The target is SH3 domain-binding glutamic acid-rich-like protein.

Target sequence: MVIKVFIASSSGSTAIKKQQQDIMGFLTVNKIDFEECDIVTSEDNRKWMREHVPEDFRPTTGVPLPPQIFNEEHYCGNYEAFFDAREEHAVYAFLGLTAPPGSKEAEALTRREQQ

Starting minibinder: NSHYEDKMIKKTVLTLLNEVKELLKEKDFDAELAKSLNKMVVRIFEKYGIDFSEELVQMRFEVMDQVDERQ

All structures and binding effects here are computed, not measured.

How does the binder edit Phe61Tyr affect predicted binding relative to the template, the best design so far?

Result: Negatively. Phe61, in binder helix 3, rests against the target's Ile39, Val40, Leu65 and Pro66. The mutant has no reliable pose, but tyrosine's added hydroxyl plausibly suits this hydrophobic patch poorly. The starting design remains the template.

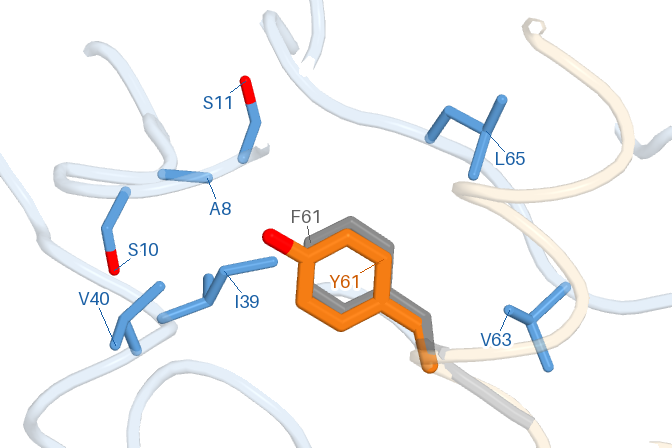
Phe61Tyr near target Ile39, Val40 and Leu65, with the old side chain gray, the new one orange and target residues blue. Only one of the repeated predictions is pictured each time, with dashes for its possible hydrogen bonds; a bond that most other predictions lack is treated as absent in the text.

Do Phe52Lys, Gln58Gly and Met64Glu together compromise predicted binding?

Result: Yes, severely. In the template, loop residue Phe52 lies against target Gly12 and shares a backbone hydrogen bond with it, while helix 3 residues Gln58 and Met64 touch target Leu65 and Arg46. The mutant cannot be placed with confidence. Lost packing or a helix loosened by glycine could be responsible.

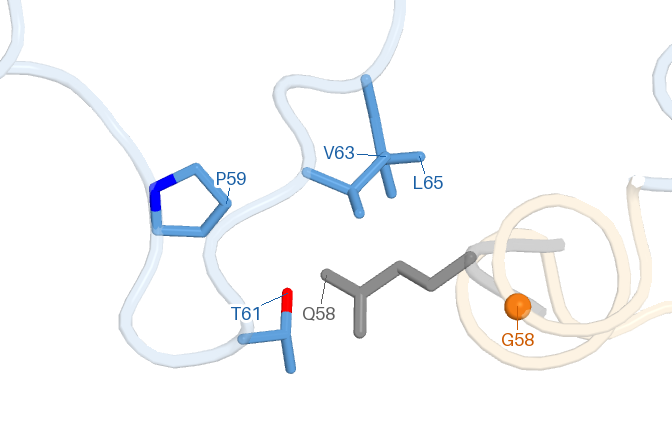
Gln58Gly near target Val63 and Leu65, overlaid on the template's pose.

Is there any predicted binding penalty from Gly49Pro?

Result: None; it is a large bonus, and this mutant becomes the template. Neither residue at this loop position keeps steady contact with the target. Elsewhere, binder helix 2 gains contacts: Val42 meets target Val40, and Phe45 meets target Ser10 and Ser11. Proline restricts the backbone, so it may hold the loop in a shape that presents this helix better.

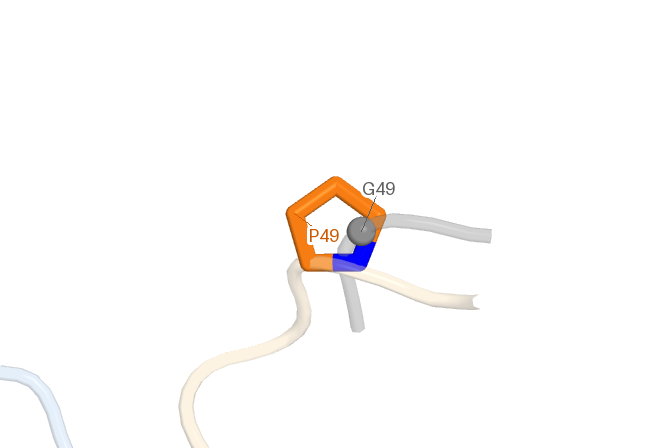
Gly49Pro, with the old binder overlaid on the new pose and no target residue close enough to draw.

Up, down or flat: where does Gln66Glu send predicted binding?

Result: Down. This helix 3 position has no steady target contact before or after gaining a negative charge. Binder Phe61 loses its contact with target Ser11, suggesting an indirect effect, but the contacts do not reveal the cause.

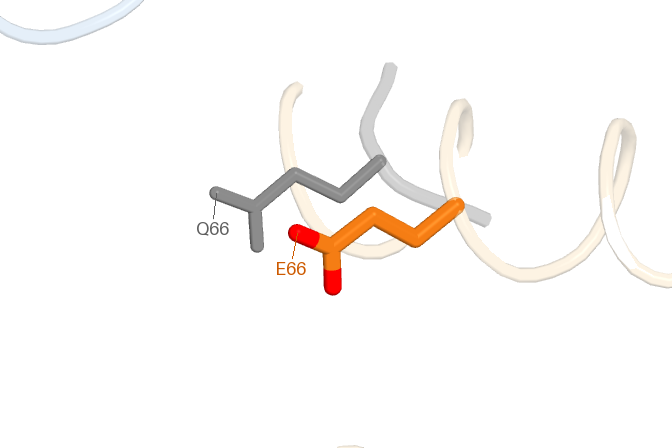
Gln66Glu, with no target residue close enough to draw.

Do Asp51His, Gln58Met and Asp68Arg make the modelled association less stable?

Result: Yes, much less stable. In the template, loop residue Asp51 hydrogen-bonds to the backbone of target Thr14, Gln58 to the backbone of target Thr61 and Val63, and helix 3 residue Asp68 forms a salt bridge with target Arg46. No dependable pose emerges for the mutant. Methionine cannot replace glutamine's hydrogen bonds and arginine could repel Arg46, though no edit can be blamed individually.

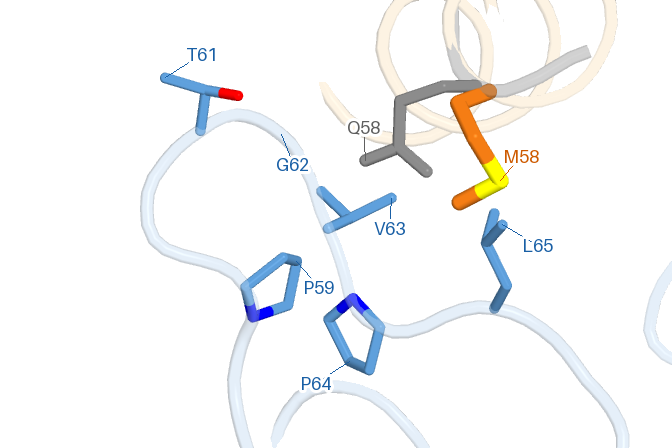
Gln58Met near target Thr61, Val63 and Leu65, overlaid on the template's pose.

After Glu62Pro, Met64Lys and Asp68Thr, does predicted binding go down?

Result: Yes, it goes far down. Glu62 originally touches target Gly62, while Met64 and Asp68 both engage target Arg46. The mutant's pose is uncertain, but each edit carries a risk: proline can break helix 3, lysine brings positive charge toward Arg46, and threonine cannot form a salt bridge.

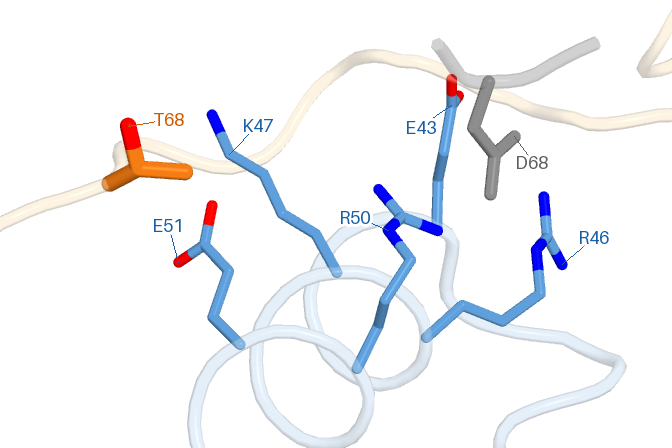
Asp68Thr near target Glu43, Arg46 and Arg50, overlaid on the template's pose.

How is predicted binding affected by Phe52Thr, Val57Asn and Glu69Gln?

Result: Very negatively. Thr52 keeps the backbone hydrogen bond to target Gly12 and adds another, but loses the ring's packing. In helix 3, Asn57 trades valine's contact with target Ser13 for a hydrogen bond to the Ser11 backbone, and Gln69 touches target Arg50 without the former salt bridge. Binder Met64 gains target Val40, while Phe45 and Phe61 both lose Ser11. The added hydrogen bonds apparently cannot repay these losses.

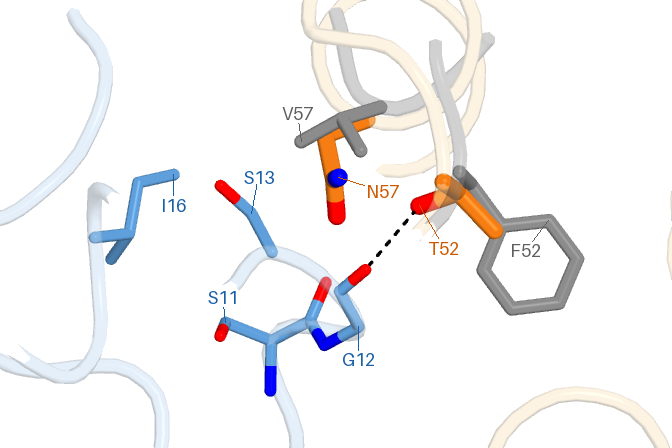
Val57Asn and Phe52Thr beside target Ser11, Gly12, Ser13 and Ile16.

Does the combination of Phe45Tyr, Asp51His and Glu62Lys compromise predicted binding?

Result: Yes, greatly. Tyr45 keeps target Ser11 and Gly12 but loses Ser10. His51 only grazes target Gly12 and Thr14, without aspartate's hydrogen bond, and Lys62 touches target Val63 instead of Gly62. Both mutants containing Asp51His fare badly, which suggests that the bond to Thr14 matters, although neither isolates it.

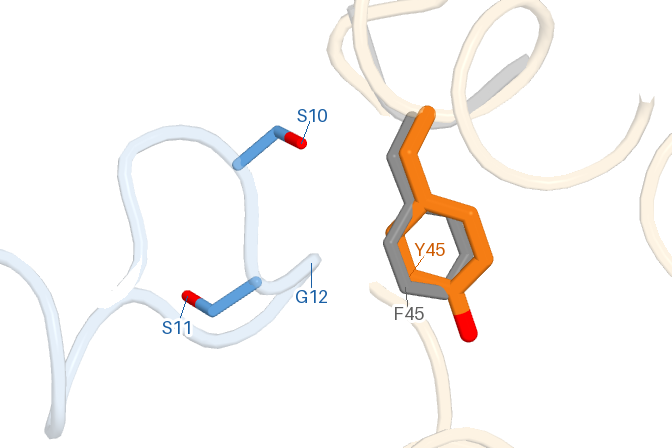
Phe45Tyr beside target Ser10, Ser11 and Gly12.

Does Phe45Met carry any predicted binding penalty?

Result: None to speak of, and no bonus either, so Phe45 stays. The ring covers target Ser10, Ser11 and Gly12, whereas methionine touches only Gly12. A flexible nonpolar side chain seems sufficient against this loop.

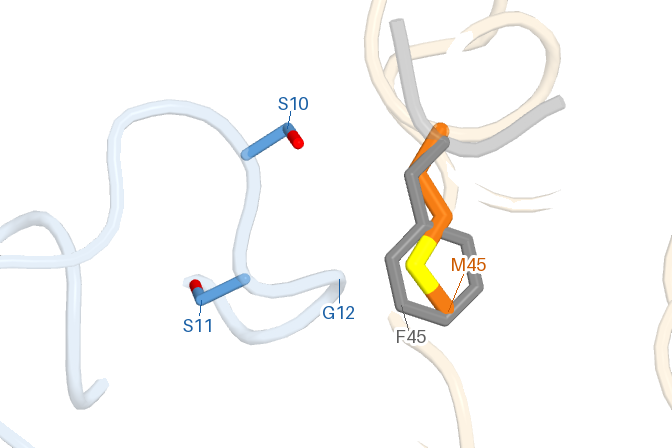
Phe45Met beside target Ser10, Ser11 and Gly12.

Is predicted binding up, down or flat with Phe61Leu?

Result: Down. In this template, Phe61 reaches target Ala8, Ser11, Ile39, Leu65 and Pro66, while leucine reaches only Ile39. Leucine is also hydrophobic, so the likely problem is that it fills less of the pocket.

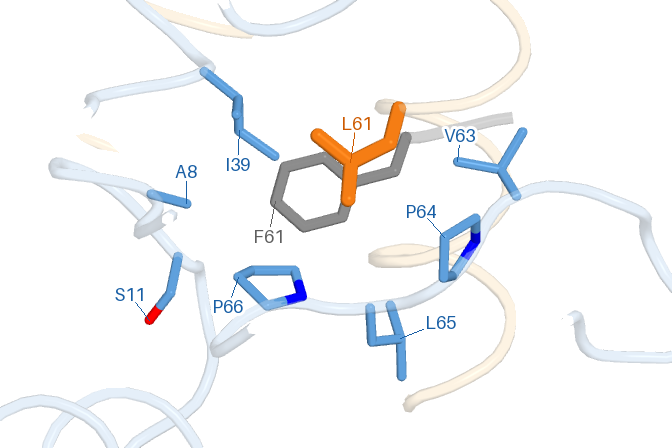
Phe61Leu near target Ala8, Ser11, Ile39, Leu65 and Pro66.

Do Phe61Leu, Met64Leu and Asp65Val together make the modelled association less stable?

Result: No, stability is about the same, and the template is unchanged. Leu61 again touches only target Ile39. Leu64 keeps the contact with target Arg46, and Val65, also in helix 3, lies against target Arg50 and Val63 without aspartate's salt bridge. Binder Glu54 and Arg60 gain contacts with target Leu65 and Val40, respectively. Since Phe61Leu alone fares worse, the other two edits jointly appear to compensate, perhaps through nonpolar packing.

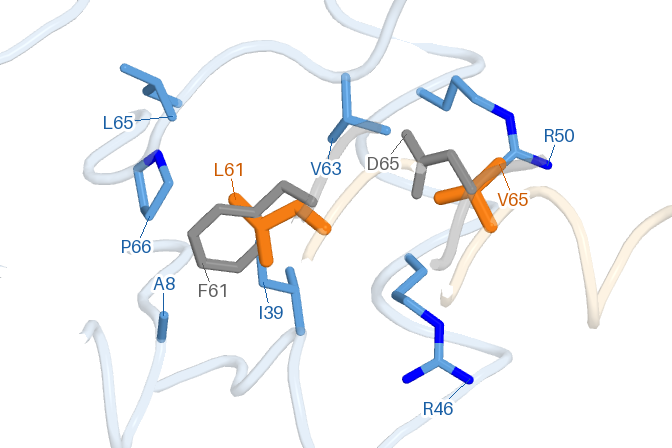
Phe61Leu and Asp65Val near target Ile39, Arg50 and Val63.

With Arg60Lys, does predicted binding fall?

Result: Yes, it falls. At this helix 3 position, both side chains are positive and both hydrogen-bond to the backbone of target Ser10. The contacts therefore leave the decline unexplained.

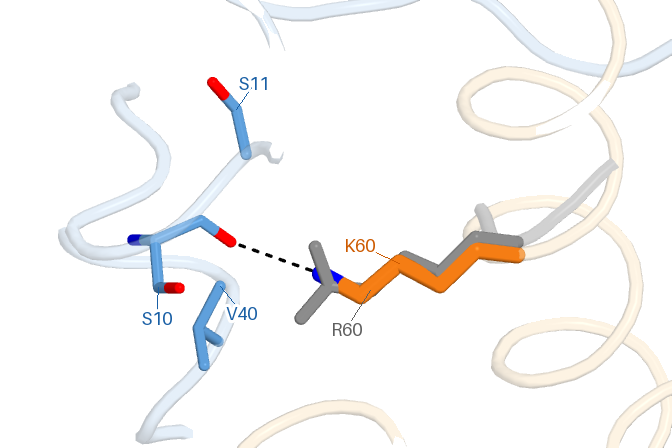
Arg60Lys near target Ser10, Ser11 and Val40.

How do Phe61Trp, Glu62Asp and Asp65Gln affect predicted binding?

Result: Very negatively. The edits replace the ring in the target's hydrophobic pocket, shorten the acid beside target Gly62 and remove the charge paired with target Arg50. Tryptophan may be too bulky for the pocket, but with three edits and no trustworthy pose, that remains a guess.

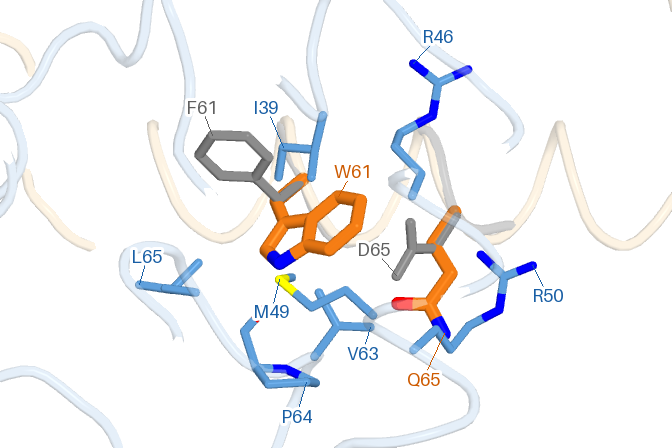
Phe61Trp and Asp65Gln near target Ile39, Arg50 and Leu65, overlaid on the template's pose.

Do Lys10Gln, Arg60Phe and Glu62Asp compromise predicted binding?

Result: No, they bring a large improvement, and all three enter the template. Position 10, in binder helix 1, has no steady target contact either way. Phe60 gives up arginine's hydrogen bond and only brushes target Ser10 and Val40, while binder Glu46 now hydrogen-bonds to Ser10. Asp62 still touches target Gly62 and adds a hydrogen bond to the Val63 backbone. Binder Glu69 loses its salt bridge with target Arg50. The new bonds may explain the gain, but the edits cannot be credited separately.

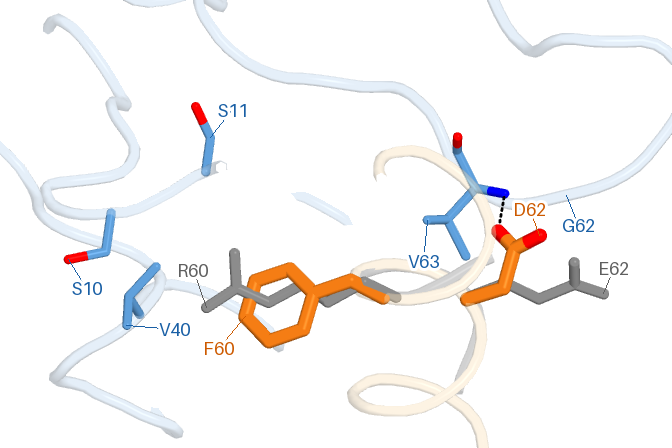
Glu62Asp and Arg60Phe near target Ser10, Val40, Gly62 and Val63.

Any predicted binding penalty from His3Pro, Glu46Asp and Asp65Ala?

Result: None; they are a bonus, and the template takes all three. Position 3, in helix 1, makes no steady target contact before or after. Asp46, in helix 2, preserves the hydrogen bond to target Ser10. Ala65 still touches target Arg50 but loses the salt bridge and the contact with Val63. Binder Glu69 regains its bridge to Arg50, Asp68 now lies against target Lys47 and Arg50, and Val57 loses target Gly12. The small alanine may let neighbouring acids engage Arg50, though its effect is not isolated.

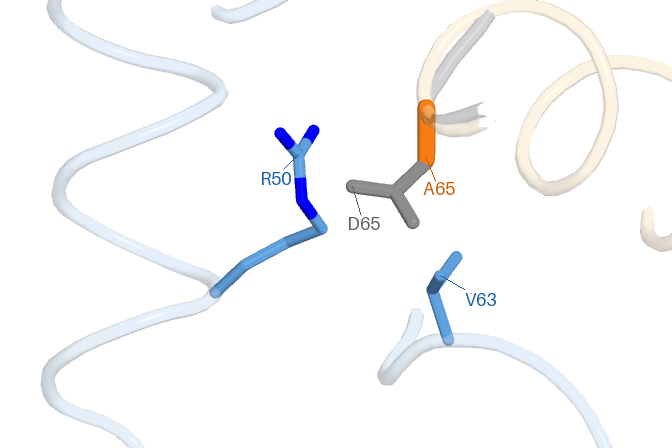
Asp65Ala beside target Arg50 and Val63.

Up, down or flat: what does Gln71Asn do to predicted binding?

Result: Flat, so Gln71 stays. This C-terminal glutamine hydrogen-bonds to target Glu43, whereas the shorter asparagine makes no steady contact. A bond from a probably mobile chain end seems to be worth little.

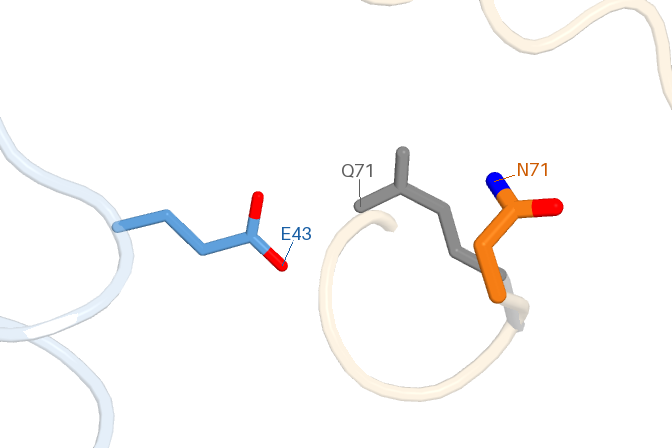
Gln71Asn near target Glu43.

Is the modelled association less stable with Phe61Leu, Asp62Thr and Glu69Ile?

Result: Yes, far less stable. Leu61 keeps only Ile39 and Pro66 of the target's pocket. Thr62 preserves the hydrogen bond to target Val63 and touches Gly62, while Ile69 meets target Arg50 without a salt bridge. Binder Asp68 loses its packing against target Lys47 and Arg50, Val57 shifts from target Ser13 to Ser11, and Glu54 gains target Leu65. An underfilled pocket and a looser hold on Arg50 plausibly add up.

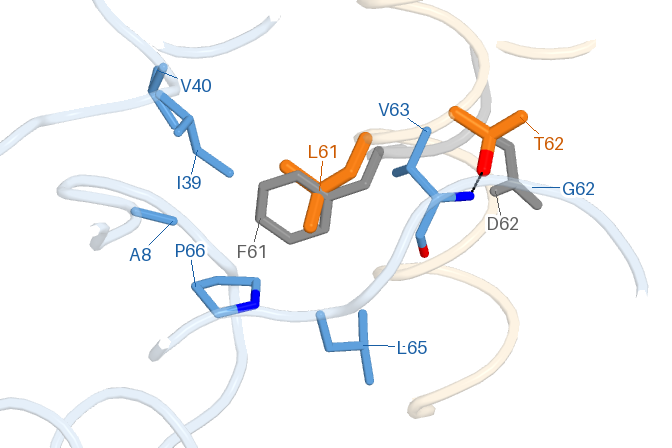
Phe61Leu and Asp62Thr near target Ile39, Gly62, Val63 and Pro66.

The best design overall carries His3Pro, Lys10Gln, Glu46Asp, Gly49Pro, Arg60Phe, Glu62Asp and Asp65Ala. It has a confidently modelled interface and is predicted to bind far better than the start.

Final sequence: NSPYEDKMIQKTVLTLLNEVKELLKEKDFDAELAKSLNKMVVRIFDKYPIDFSEELVQMFFDVMAQVDERQ

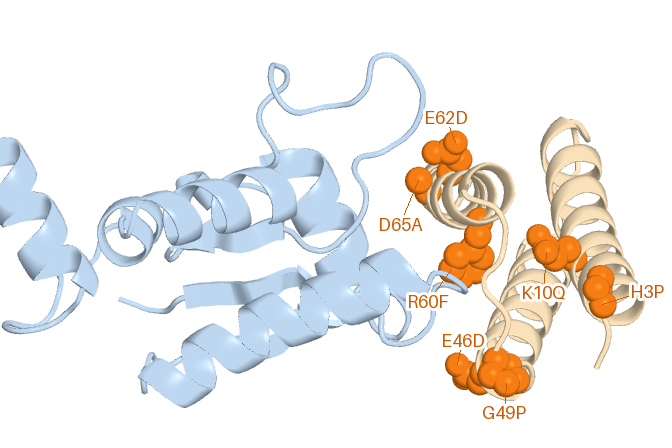
The final complex, with the target pale blue, the binder pale orange and side chains that differ from the start as orange spheres.

The predictions favor phenylalanine at binder position 61, filling the pocket around target Ile39, Leu65 and Pro66. Along the target loop from Ser10 to Ser13 and the adjoining Thr14, they favor nonpolar side chains at binder positions 45, 52 and 57, hydrogen-bonding aspartates at 46 and 51, and proline at 49 as indirect support. Binder Gln58 and Asp62 supply hydrogen bonds to the target's Val63 backbone. Facing target Arg46 and Arg50, the favored arrangement is acidic residues at 68 and 69 and a nonpolar one at 64, while 65 needs no charge and 60 can be phenylalanine. Much of this evidence comes from combined edits.

The predictions disfavor tyrosine or uncompensated leucine at binder position 61, lysine at 60 and glutamate at 66. Less certainly, they argue against tryptophan at 61, histidine at 51, glycine or proline within helix 3, and positive charge facing the target's arginines.